# Variants of a minibinder against threonylcarbamoyl-AMP synthase

Target, bacterial threonylcarbamoyl-AMP synthase: MLTEVINCENSIDKDGIKRAAELLREGKLVVIPTETVYGLAANALDEKAVANIFTAKGRPQDNPLIVHVASKDWLPRYAAEIPESAKKLMDAFWPGPLTIILKKLPVIPSIVSAGLDTAGFRCPSHPIAHAIIEEAGIPLAAPSANLSGKPSPTLASHVLQDLDGRVSAVVDGGSCGVGVESTVITLADGHPRILRPGGVTPEQIKDVLGEVFIDRAVTHKVSMGEIVASPGMKYKHYAPKAHVSIINAPLDKMAEFVNERAKDGVAVLCFEGEQNRFNVQCVTYGQSDDGASQAQRLFDALRELDEIGAKTVYARCPSLDGIGLAVYNRLLRAAGFEIFNL

Starting minibinder: MYVKDFEYVKQLEVEDENVVEDRVFDLELETDNDVYSVRLHMLVVKNEEGIEYLHVEFEPLNEGLSEDQKEDLKKAILFAKRVVNLNYGDGE

Predicted starting complex, target first:
């Protein structure tokens, strides 16, 4: 199959939006830009189209998808028993990088939710994503537009590296502004609980709802005070081909550690301005004191490590404050939970 | 429902050519009704095109569960699969 590229990088192309929407209505796969990452979209109401998402990515069907809508006003068509806390979250954070787990209506096929009674719902803020969903008039099931296990795509070039020839079209909207996947929150147990951190922070949610909890399986369980000398998982989430380890240490100590181990194939993932501290190749992922810049850069930086031929990568550890929690969550998984505390 | 006590146990030897890795974790699933012990298998599986992906399987470890407890645990496992996939599987 040939993959069409629809260029909207510098402006919304109305003909491009109509083309993308037409393909989606026909049950085809279209990659769309969002503020978080590029999404591989299909008509959420079309079981065959949704099944093709899983085939294109090599994603197992027991891993549920997230439903994208153009506004909160669409939800009564697709979700039931919407709690007051969900309405508060939508008023505060939709459109934006927040996914809310809600009871779904039967019109959303079981394949979307992997057999669960609930599905994740999101209203993306990216103007191209909004325009496509609005023009198509259908909710979109859309996971990240990468091959399974690869870093999530924040550029159209990442999408083409992974999915060229597997999808009908890619809408190129440039780089994603947030750079990490949405925050996922459940309200089902009577207390709001974050299942995955993202651009809407626990602090922001607490300001709206008065309380928030973070699921321990999400944030647990590597003690920051231990050296983890475990072999990394063979399959890693968000991972480049290179072997990545997080170095939780002051810059001077990390530089000493890395420079003692300098050889061909060793690289550093560091913050801007730190490159000359290391006797190896460096790739940067944002500013040391700016978690948003780290989030925006992270997935592109992970792909860049493979482009330079890195085999072993030592990564600076981000701060856990605010969006830094999401940055840490993704980097930790890319590293297979391998941390050196120096 | 809460997932707690998430602990790496071991990596098992793989005897199926389509299974590349089997990493084992023990954890507890807490519901409104009970706390269950389960074993999580994070299987790396290769599809027909050679793409490797994470397959998530749970093995109950408690013995002597009532029929109500078995049904409660089945629902807890489905939720746990969502949580594990969000954090260890293919993203968004």
């Amino acid at each position: 199959m040939l993959t069409e590229v629809i260029n909207c990088e510098n402006s919304i192309d109305k003909d491009g939006i109509k083309r993308a929407a037409e393909l989606l209505r026909e049950g085809k796969l279209v990659v769309i830009p969002t503020e978080t990452v590029y999404g591989l979209a299909a008509n959420a109401l079309d079981e065959k189209a949704v099944a093709n998402i899983f085939t294109a990515k090599g994603r197992p069907q027991d891993n549920p998808l997230i439903v994208h809508v153009a506004s909160k006003d669409w939800l009564p068509r697709y979700a039931a028993e919407i709690p007051e806390s969900a309405k508060k979250l939508m008023d505060a954070f939709w459109p934006g990088p927040l996914t809310i787990i809600l009871k779904k209506l039967p019109v959303i096929p079981s394949i979307v939710s992997a057999g669960l009674d609930t599905a994740g719902f999101r209203c993306p803020s990216h103007p191209i994503a909004h325009a496509i969903i609005e023009e198509a008039g259908i909710p979109l099931a859309a996971p990240s537009a990468n091959l399974s296990g690869k870093p999530s795509p924040t550029l159209a070039s990442h999408v083409l590296q992974d999915l060229d020839g597997r999808v009908s079209a890619v809408v190129d909207g440039g780089s994603c502004g947030v750079g990490v996947e949405s925050t996922v929150i459940t309200l089902a147990d009577g207390h709001p609980r974050i299942l995955r951190p993202g651009g809407v922070t626990p602090e922001q949610i607490k300001d709206v709802l008065g309380e928030v909890f973070i699921d321990r399986a999400v944030t647990h369980k590597v003690s920051m005070g231990e050296i983890v000398a475990s072999p990394g998982m063979k399959y890693k989430h968000y991972a480049p081909k290179a072997h990545v380890s997080i170095i939780n240490a002051p810059l001077d100590k990390m530089a000493e550690f890395v420079n003692e181990r300098a050889k061909d194939g060793v690289a550093v993932l560091c913050f801007e301005g730190e490159q000359n501290r290391f006797n190896v190749q460096c790739v940067t992922y944002g500013q040391s004191d700016d978690g948003a810049s780290q989030a925006q850069r992270l997935f592109d930086a992970l792909r860049e490590l493979d482009e330079i031929g890195a085999k072993t990568v030592y990564a600076r550890c981000p701060s856990l404050d605010g969006i830094g929690l999401a940055v840490y969550n993704r980097l930790l998984r890319a590293a297979g939970f391998e941390i050196f505390n120096l | 429902m809460y997932v707690k006590d998430f602990e790496y146990v071991k990596q098992l030897e793989v005897e199926d050519e389509n299974v590349v890795e089997d990493r084992v974790f023990d954890l507890e699933l807490e519901t409104d009704n009970d706390v269950y012990s389960v074993r999580l298998h994070m299987l790396v599986v290769k599809n027909e095109e050679g793409i490797e992906y994470l397959h998530v399987e749970f093995e109950p470890l408690n013995e002597g569960l009532s029929e109500d407890q078995k049904e409660d645990l089945k629902k807890a496992i489905l939720f746990a699969k969502r949580v594990v996939n969000l954090n260890y599987g293919d993203g968004e």

All structures and binding outcomes here were computed, and none was measured experimentally.

## N47S/Y88R

N47S/Y88R sharply decreased predicted affinity relative to the starting design. Binder Tyr88, in the helix, had rested against target Phe337, whereas arginine only grazed target Pro60, Asn63 and Arg333. Serine at binder strand position 47 lost a faint contact with target Gly58. Trading an aromatic contact for a positive charge near Arg333 was a plausible but unisolated cause.

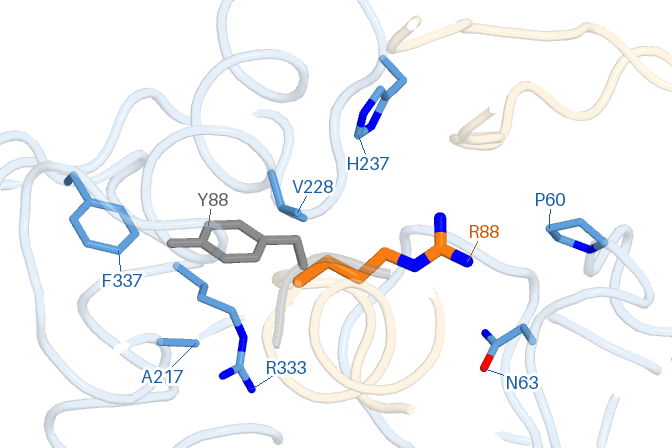
Y88R near target Pro60, Asn63, Arg333 and Phe337, with the old side chain gray, the new one orange and target residues blue. Dashes in these pictures mark polar contacts in a single prediction; the discussion ignores those that don't recur across predictions.

## Y2R/N87Y/Y88T/G89T

Y2R/N87Y/Y88T/G89T also produced a large predicted loss. In the binder's first strand, Arg2 gave up tyrosine's contact with target Arg193, perhaps through charge repulsion. In its helix, Tyr87 lacked asparagine's hydrogen bond to target Asn329, and Thr88 touched target Val228 instead of Phe337. A new hydrogen bond from binder Thr89 to target Asn63 did not compensate.

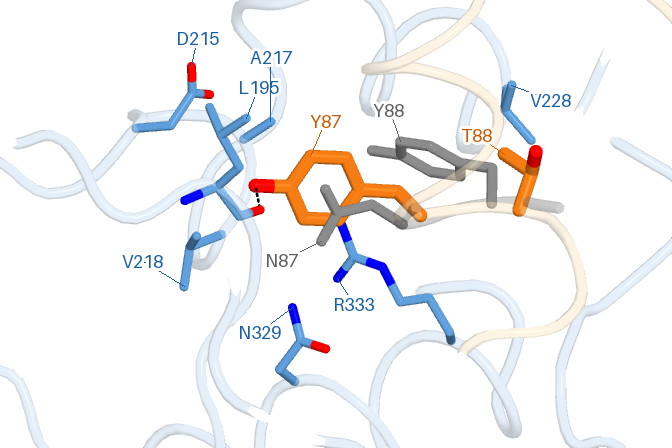
N87Y and Y88T near target Leu195, Val228, Asn329 and Arg333.

## K81Y/L86Y/Y88V/E92L

With K81Y/L86Y/Y88V/E92L, predicted affinity fell steeply. The binder could not be placed reliably, so no new contacts could be read. Previously, its Leu86 had nestled against target Val184 and Leu195, and its terminal Glu92 had formed salt bridges with target Arg122 and Arg196. Crowding by Tyr86, the missing ring at 88 or a hydrophobic terminus could each have contributed.

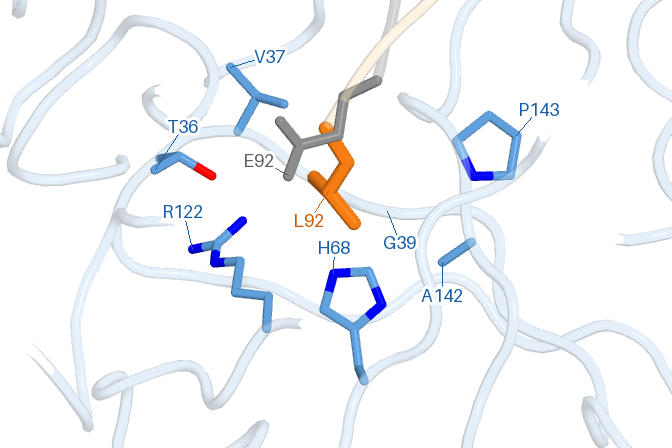
E92L near target His68, Arg122, Ala142 and Pro143.

## E49Q/F79L/N85M/D90G

E49Q/F79L/N85M/D90G decreased predicted affinity. Glycine in the binder's tail removed Asp90's salt bridges with target Lys57 and Arg59, and binder Gln49 reduced a salt bridge with target Arg166 to a hydrogen bond. In the helix, Leu79 lost phenylalanine's contact with target Leu195, and Met85 touched target Asn63 without bonding to the Asp62 backbone. Removing acids from basic surroundings probably contributed, and the starting design remained the running best.

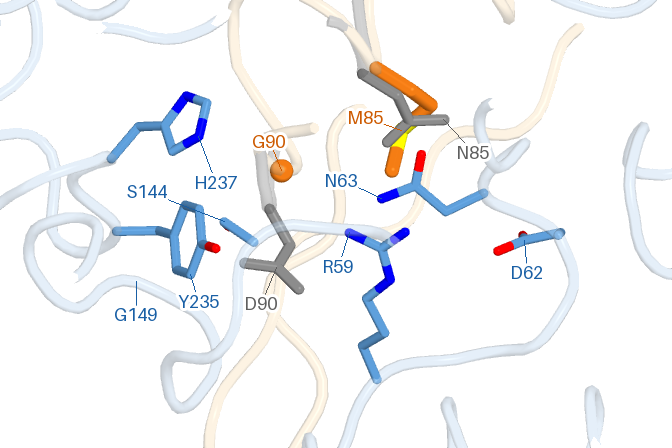
D90G and N85M near target Arg59, Asp62, Asn63 and His237.

## N85F

N85F gave a predicted gain and became the running best. Binder Asn85 had hydrogen-bonded to the backbone of target Asp62, whereas phenylalanine lay across target Pro60, Asp62 and Asn63. Nearby, binder Lys81 gained a salt bridge with target Asp62. Covering this loop with a broad ring apparently outweighed the lost polar contacts, including some from binder Asp90.

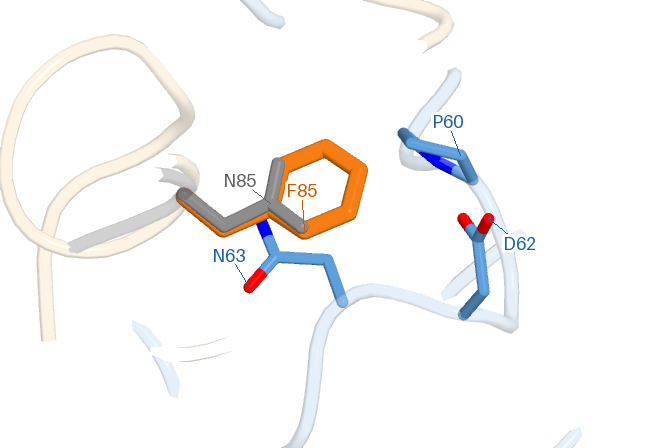
N85F beside target Pro60, Asp62 and Asn63.

## F6Y/L78Q

Predicted affinity decreased with F6Y/L78Q. Phe6, in the binder's first strand, had contacted target Ala217 and His220, but tyrosine lay against Val222 instead. Gln78 in the binder helix still touched target Leu116, though a polar amide presumably suited that hydrophobic neighbour less well than leucine. The two effects were not separated.

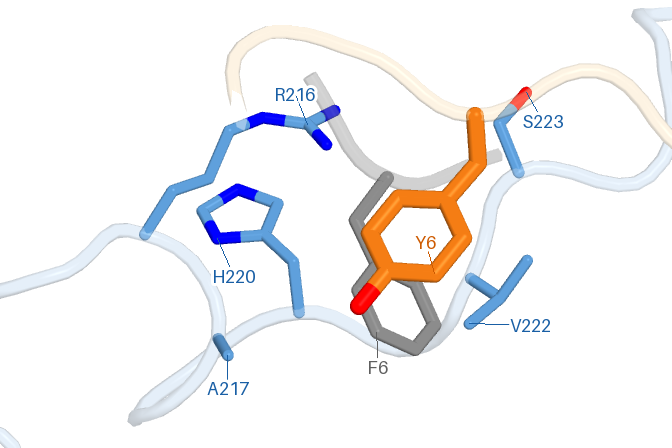
F6Y near target Ala217, His220 and Val222.

## E7V

E7V left predicted affinity essentially unchanged and was not adopted. Neither glutamate nor valine at this binder strand position held a persistent contact with the target, consistent with the neutral result.

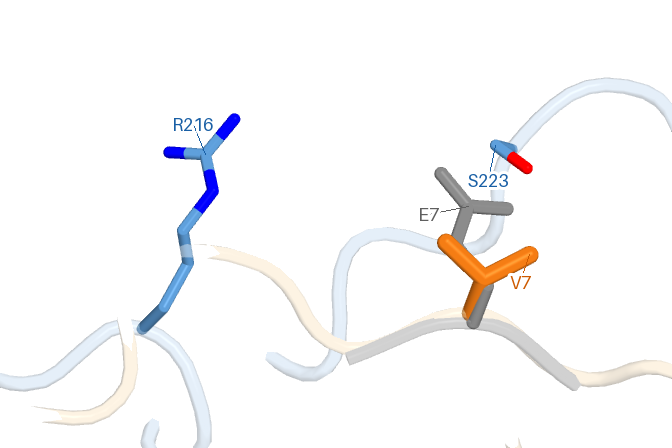
E7V with target Arg216 and Ser223.

## N87Y

N87Y made no appreciable difference to predicted affinity, so the N85F design remained the running best. Binder Asn87 had hydrogen-bonded to target Asn329 and the Leu195 backbone, while tyrosine rested against Leu195 and Thr219. Added packing may have balanced the lost bonds. This suggested that N87Y alone had not caused the earlier loss with Y2R/N87Y/Y88T/G89T.

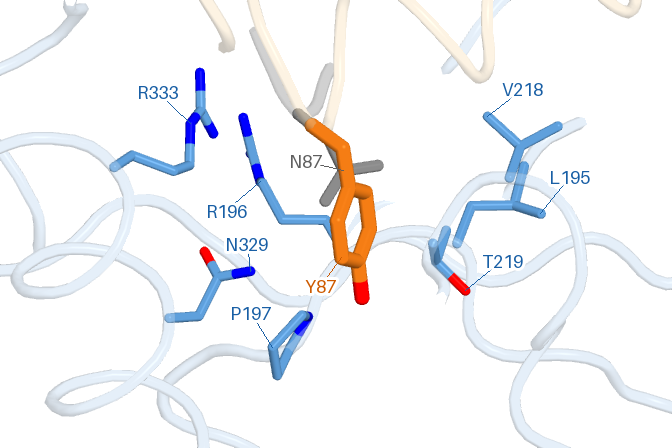
N87Y near target Leu195, Thr219, Asn329 and Arg333.

## D5E/E92Q

D5E/E92Q increased predicted affinity, and both edits joined N85F in the running best. Binder Glu5 just reached target Arg216, where aspartate had made no lasting contact. Binder Gln92 surrendered the salt bridges with target Arg122 and Arg196 and settled against Ile66 and Pro143. Elsewhere, binder Asn47, Tyr53 and Leu54 gained contacts with target Gly58 or Arg59. Neither edit could be credited alone, but the acidic side chain at 92 was evidently dispensable.

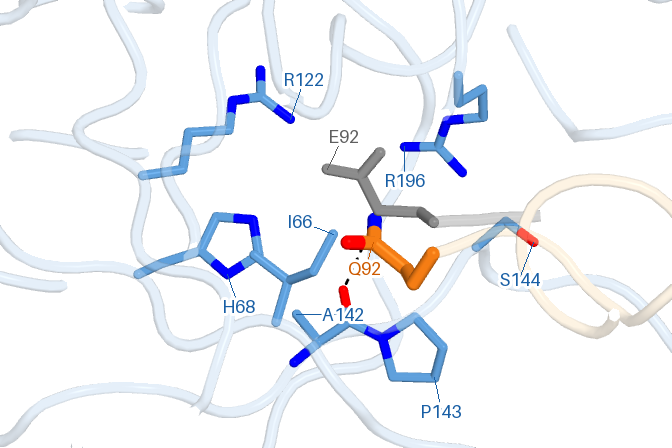
E92Q near target Ile66, Arg122, Pro143 and Arg196.

## E21V/L86V

A predicted loss followed E21V/L86V. Glu21, in the binder's second strand, had hydrogen-bonded to the backbone of target Lys234 and Tyr235, which valine's side chain could not do. Binder Val86 still contacted target Val184, Leu195 and Arg196, but may have filled that patch less fully than leucine and is less suited to a helix.

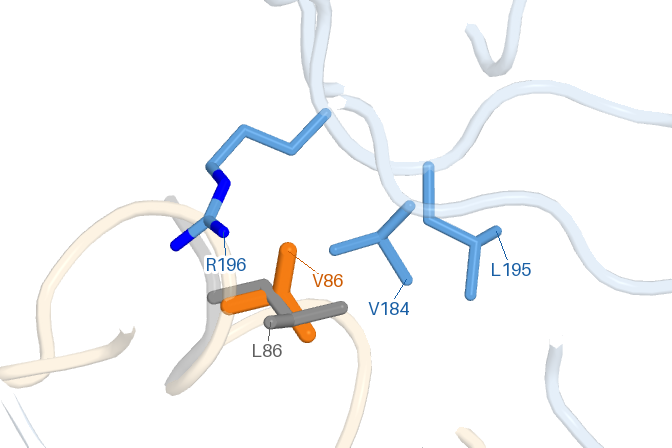
L86V against target Val184, Leu195 and Arg196.

## V9K

V9K decreased predicted affinity. Neither side chain at this binder strand position engaged the target consistently, so direct contacts did not explain the result. Farther away, binder Lys81 lost contact with target Asp62, and binder Tyr88 lost a hydrogen bond to target His220.

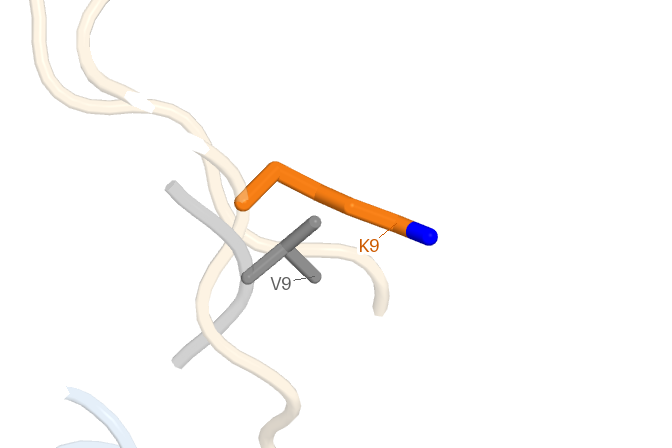
V9K, with no target residue close enough to draw.

## V3I/E7V/V9K/V44K

V3I/E7V/V9K/V44K brought a predicted gain, and all four strand edits entered the running best. Binder Ile3 kept valine's contacts with target Asp215, Val7 lay against target Lys221, and Lys9 brushed target Ser223. Binder Lys44 lost valine's contact with target Tyr235 and sat near the like-charged Lys241.

The binder also shifted, bringing its Tyr8 onto target Phe337 and its Arg23 onto target Gly336. Because E7V alone had been neutral and V9K alone unfavorable in the predictions, the gain may have reflected this new placement.

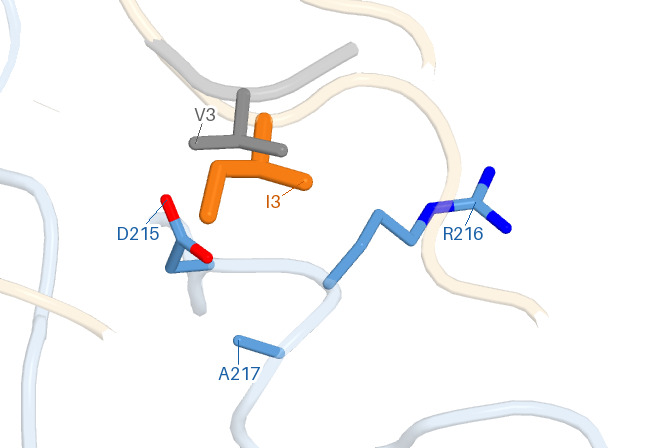
V3I beside target Asp215, Arg216 and Ala217.

## L78Y/F85I

L78Y/F85I lowered predicted affinity. In the binder helix, Ile85 retained contact with target Asn63 but lost phenylalanine's contact with Asp62. Tyr78 stayed against target Leu116 and added a hydrogen bond to the Ala114 backbone. Binder Arg82, however, lost its contact with target Ile101 and its bond to the Thr118 backbone. Both the missing ring at 85 and the added bulk at 78 could have mattered.

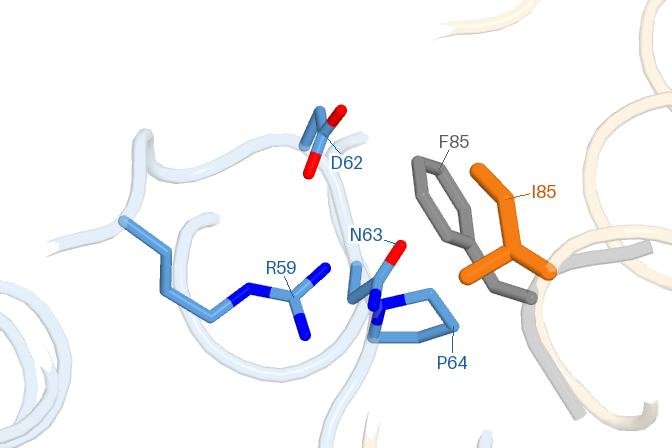
F85I near target Asp62, Asn63 and Pro64.

## E5L/K81A

E5L/K81A caused a large predicted loss. Binder Glu5 had formed a salt bridge with target Lys221, and binder Lys81 with target Asp62. Leucine only skimmed target Glu226, and alanine made no stable contact. The binder moved, and its Ile3 and Phe6 left target Asp215 and Ala217, respectively. The charge pairs may have helped hold the strand and helix in place.

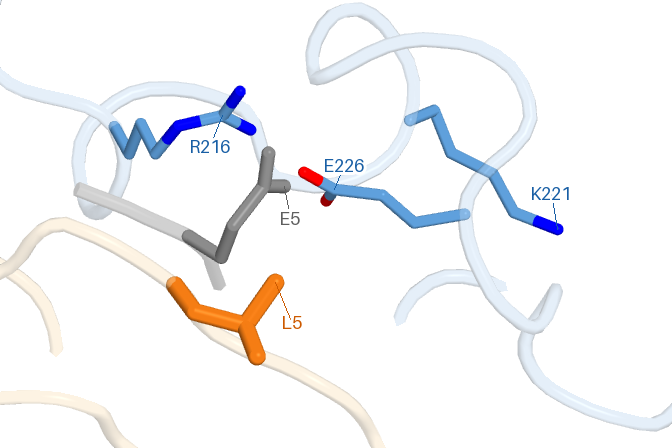
E5L near target Arg216, Lys221 and Glu226.

## S37P

Predicted affinity dropped with S37P. Neither residue at this position in the binder's third strand maintained a target contact. Proline lacks a backbone amide hydrogen and may have distorted the sheet, which would fit the loss of contacts between binder Ile3 and target Asp215 and between binder Tyr8 and target Phe337.

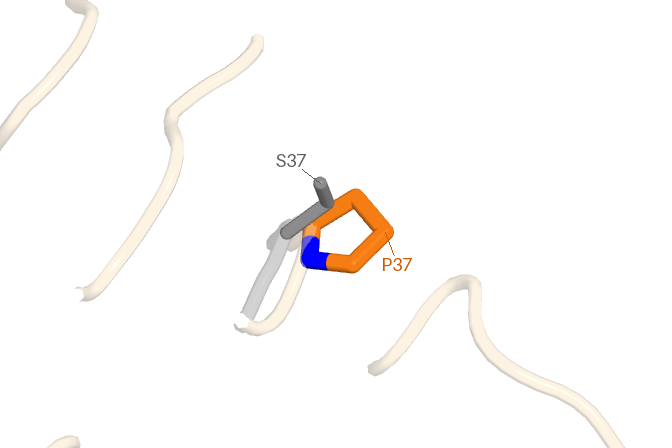
S37P, with no target residue near enough to show.

## I3Y/V20L

I3Y/V20L markedly decreased predicted affinity. Binder Tyr3 leaned on target Arg216 and lacked isoleucine's packing and backbone hydrogen bond with Asp215. Binder position 20 stayed clear of the target with either side chain. The binder shifted, losing first-strand contacts with target Asp189, Arg193 and His220, possibly because tyrosine was too bulky at position 3.

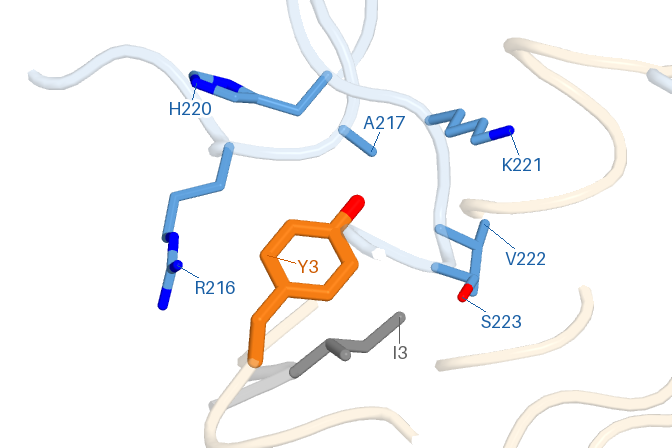
I3Y near target Arg216, Ala217 and His220, with the old binder superimposed on the new pose.

## What the predictions favored

The best design carried V3I/D5E/E7V/V9K/V44K/N85F/E92Q. Its predicted affinity was far above that of the starting design, and its interface was modelled with confidence.

Final sequence: MYIKEFVYKKQLEVEDENVVEDRVFDLELETDNDVYSVRLHMLKVKNEEGIEYLHVEFEPLNEGLSEDQKEDLKKAILFAKRVVFLNYGDGQ

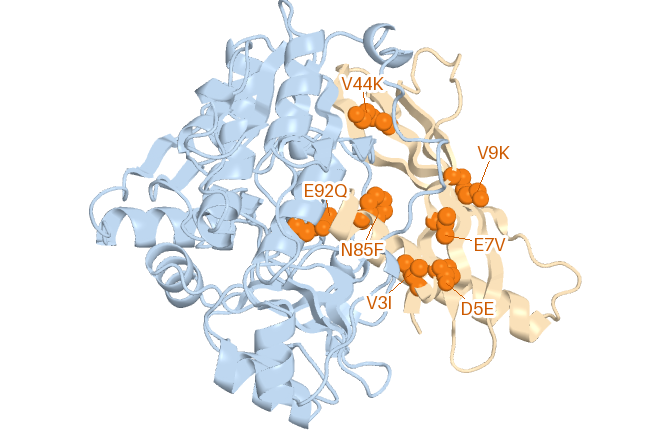
The final complex, with the target pale blue, the binder pale orange and side chains that differ from the start shown as orange spheres.

In the binder helix, the predictions favored Phe85 over the target's Asp62–Asn63 loop, the clearest gain from a single edit. The best design also kept hydrophobic Leu78 against target Leu116, and Phe79, Val83 and Leu86 around target Leu195. Binder Arg82 bonded to target Thr118, and binder Tyr88 lay against target Arg333 and Phe337. Position 87 tolerated asparagine or tyrosine.

The binder's first strand was favored with valine or isoleucine at 3, phenylalanine at 6, and Tyr8 against target Phe337. Backbone hydrogen bonds tied this strand to target Asp215, Lys221 and Ser223. Complementary charges paired binder Glu5, Glu49, Lys81 and Asp90 with target Lys221, Arg166, Asp62 and Arg59, respectively, while neutral glutamine sufficed at 92.

The predictions disfavored proline at binder position 37. They also disfavored variants that removed those charge pairs, replaced the rings at 85 or 88, changed Leu78 or Leu86, or put tyrosine at 3, although these edits were only tested alongside others.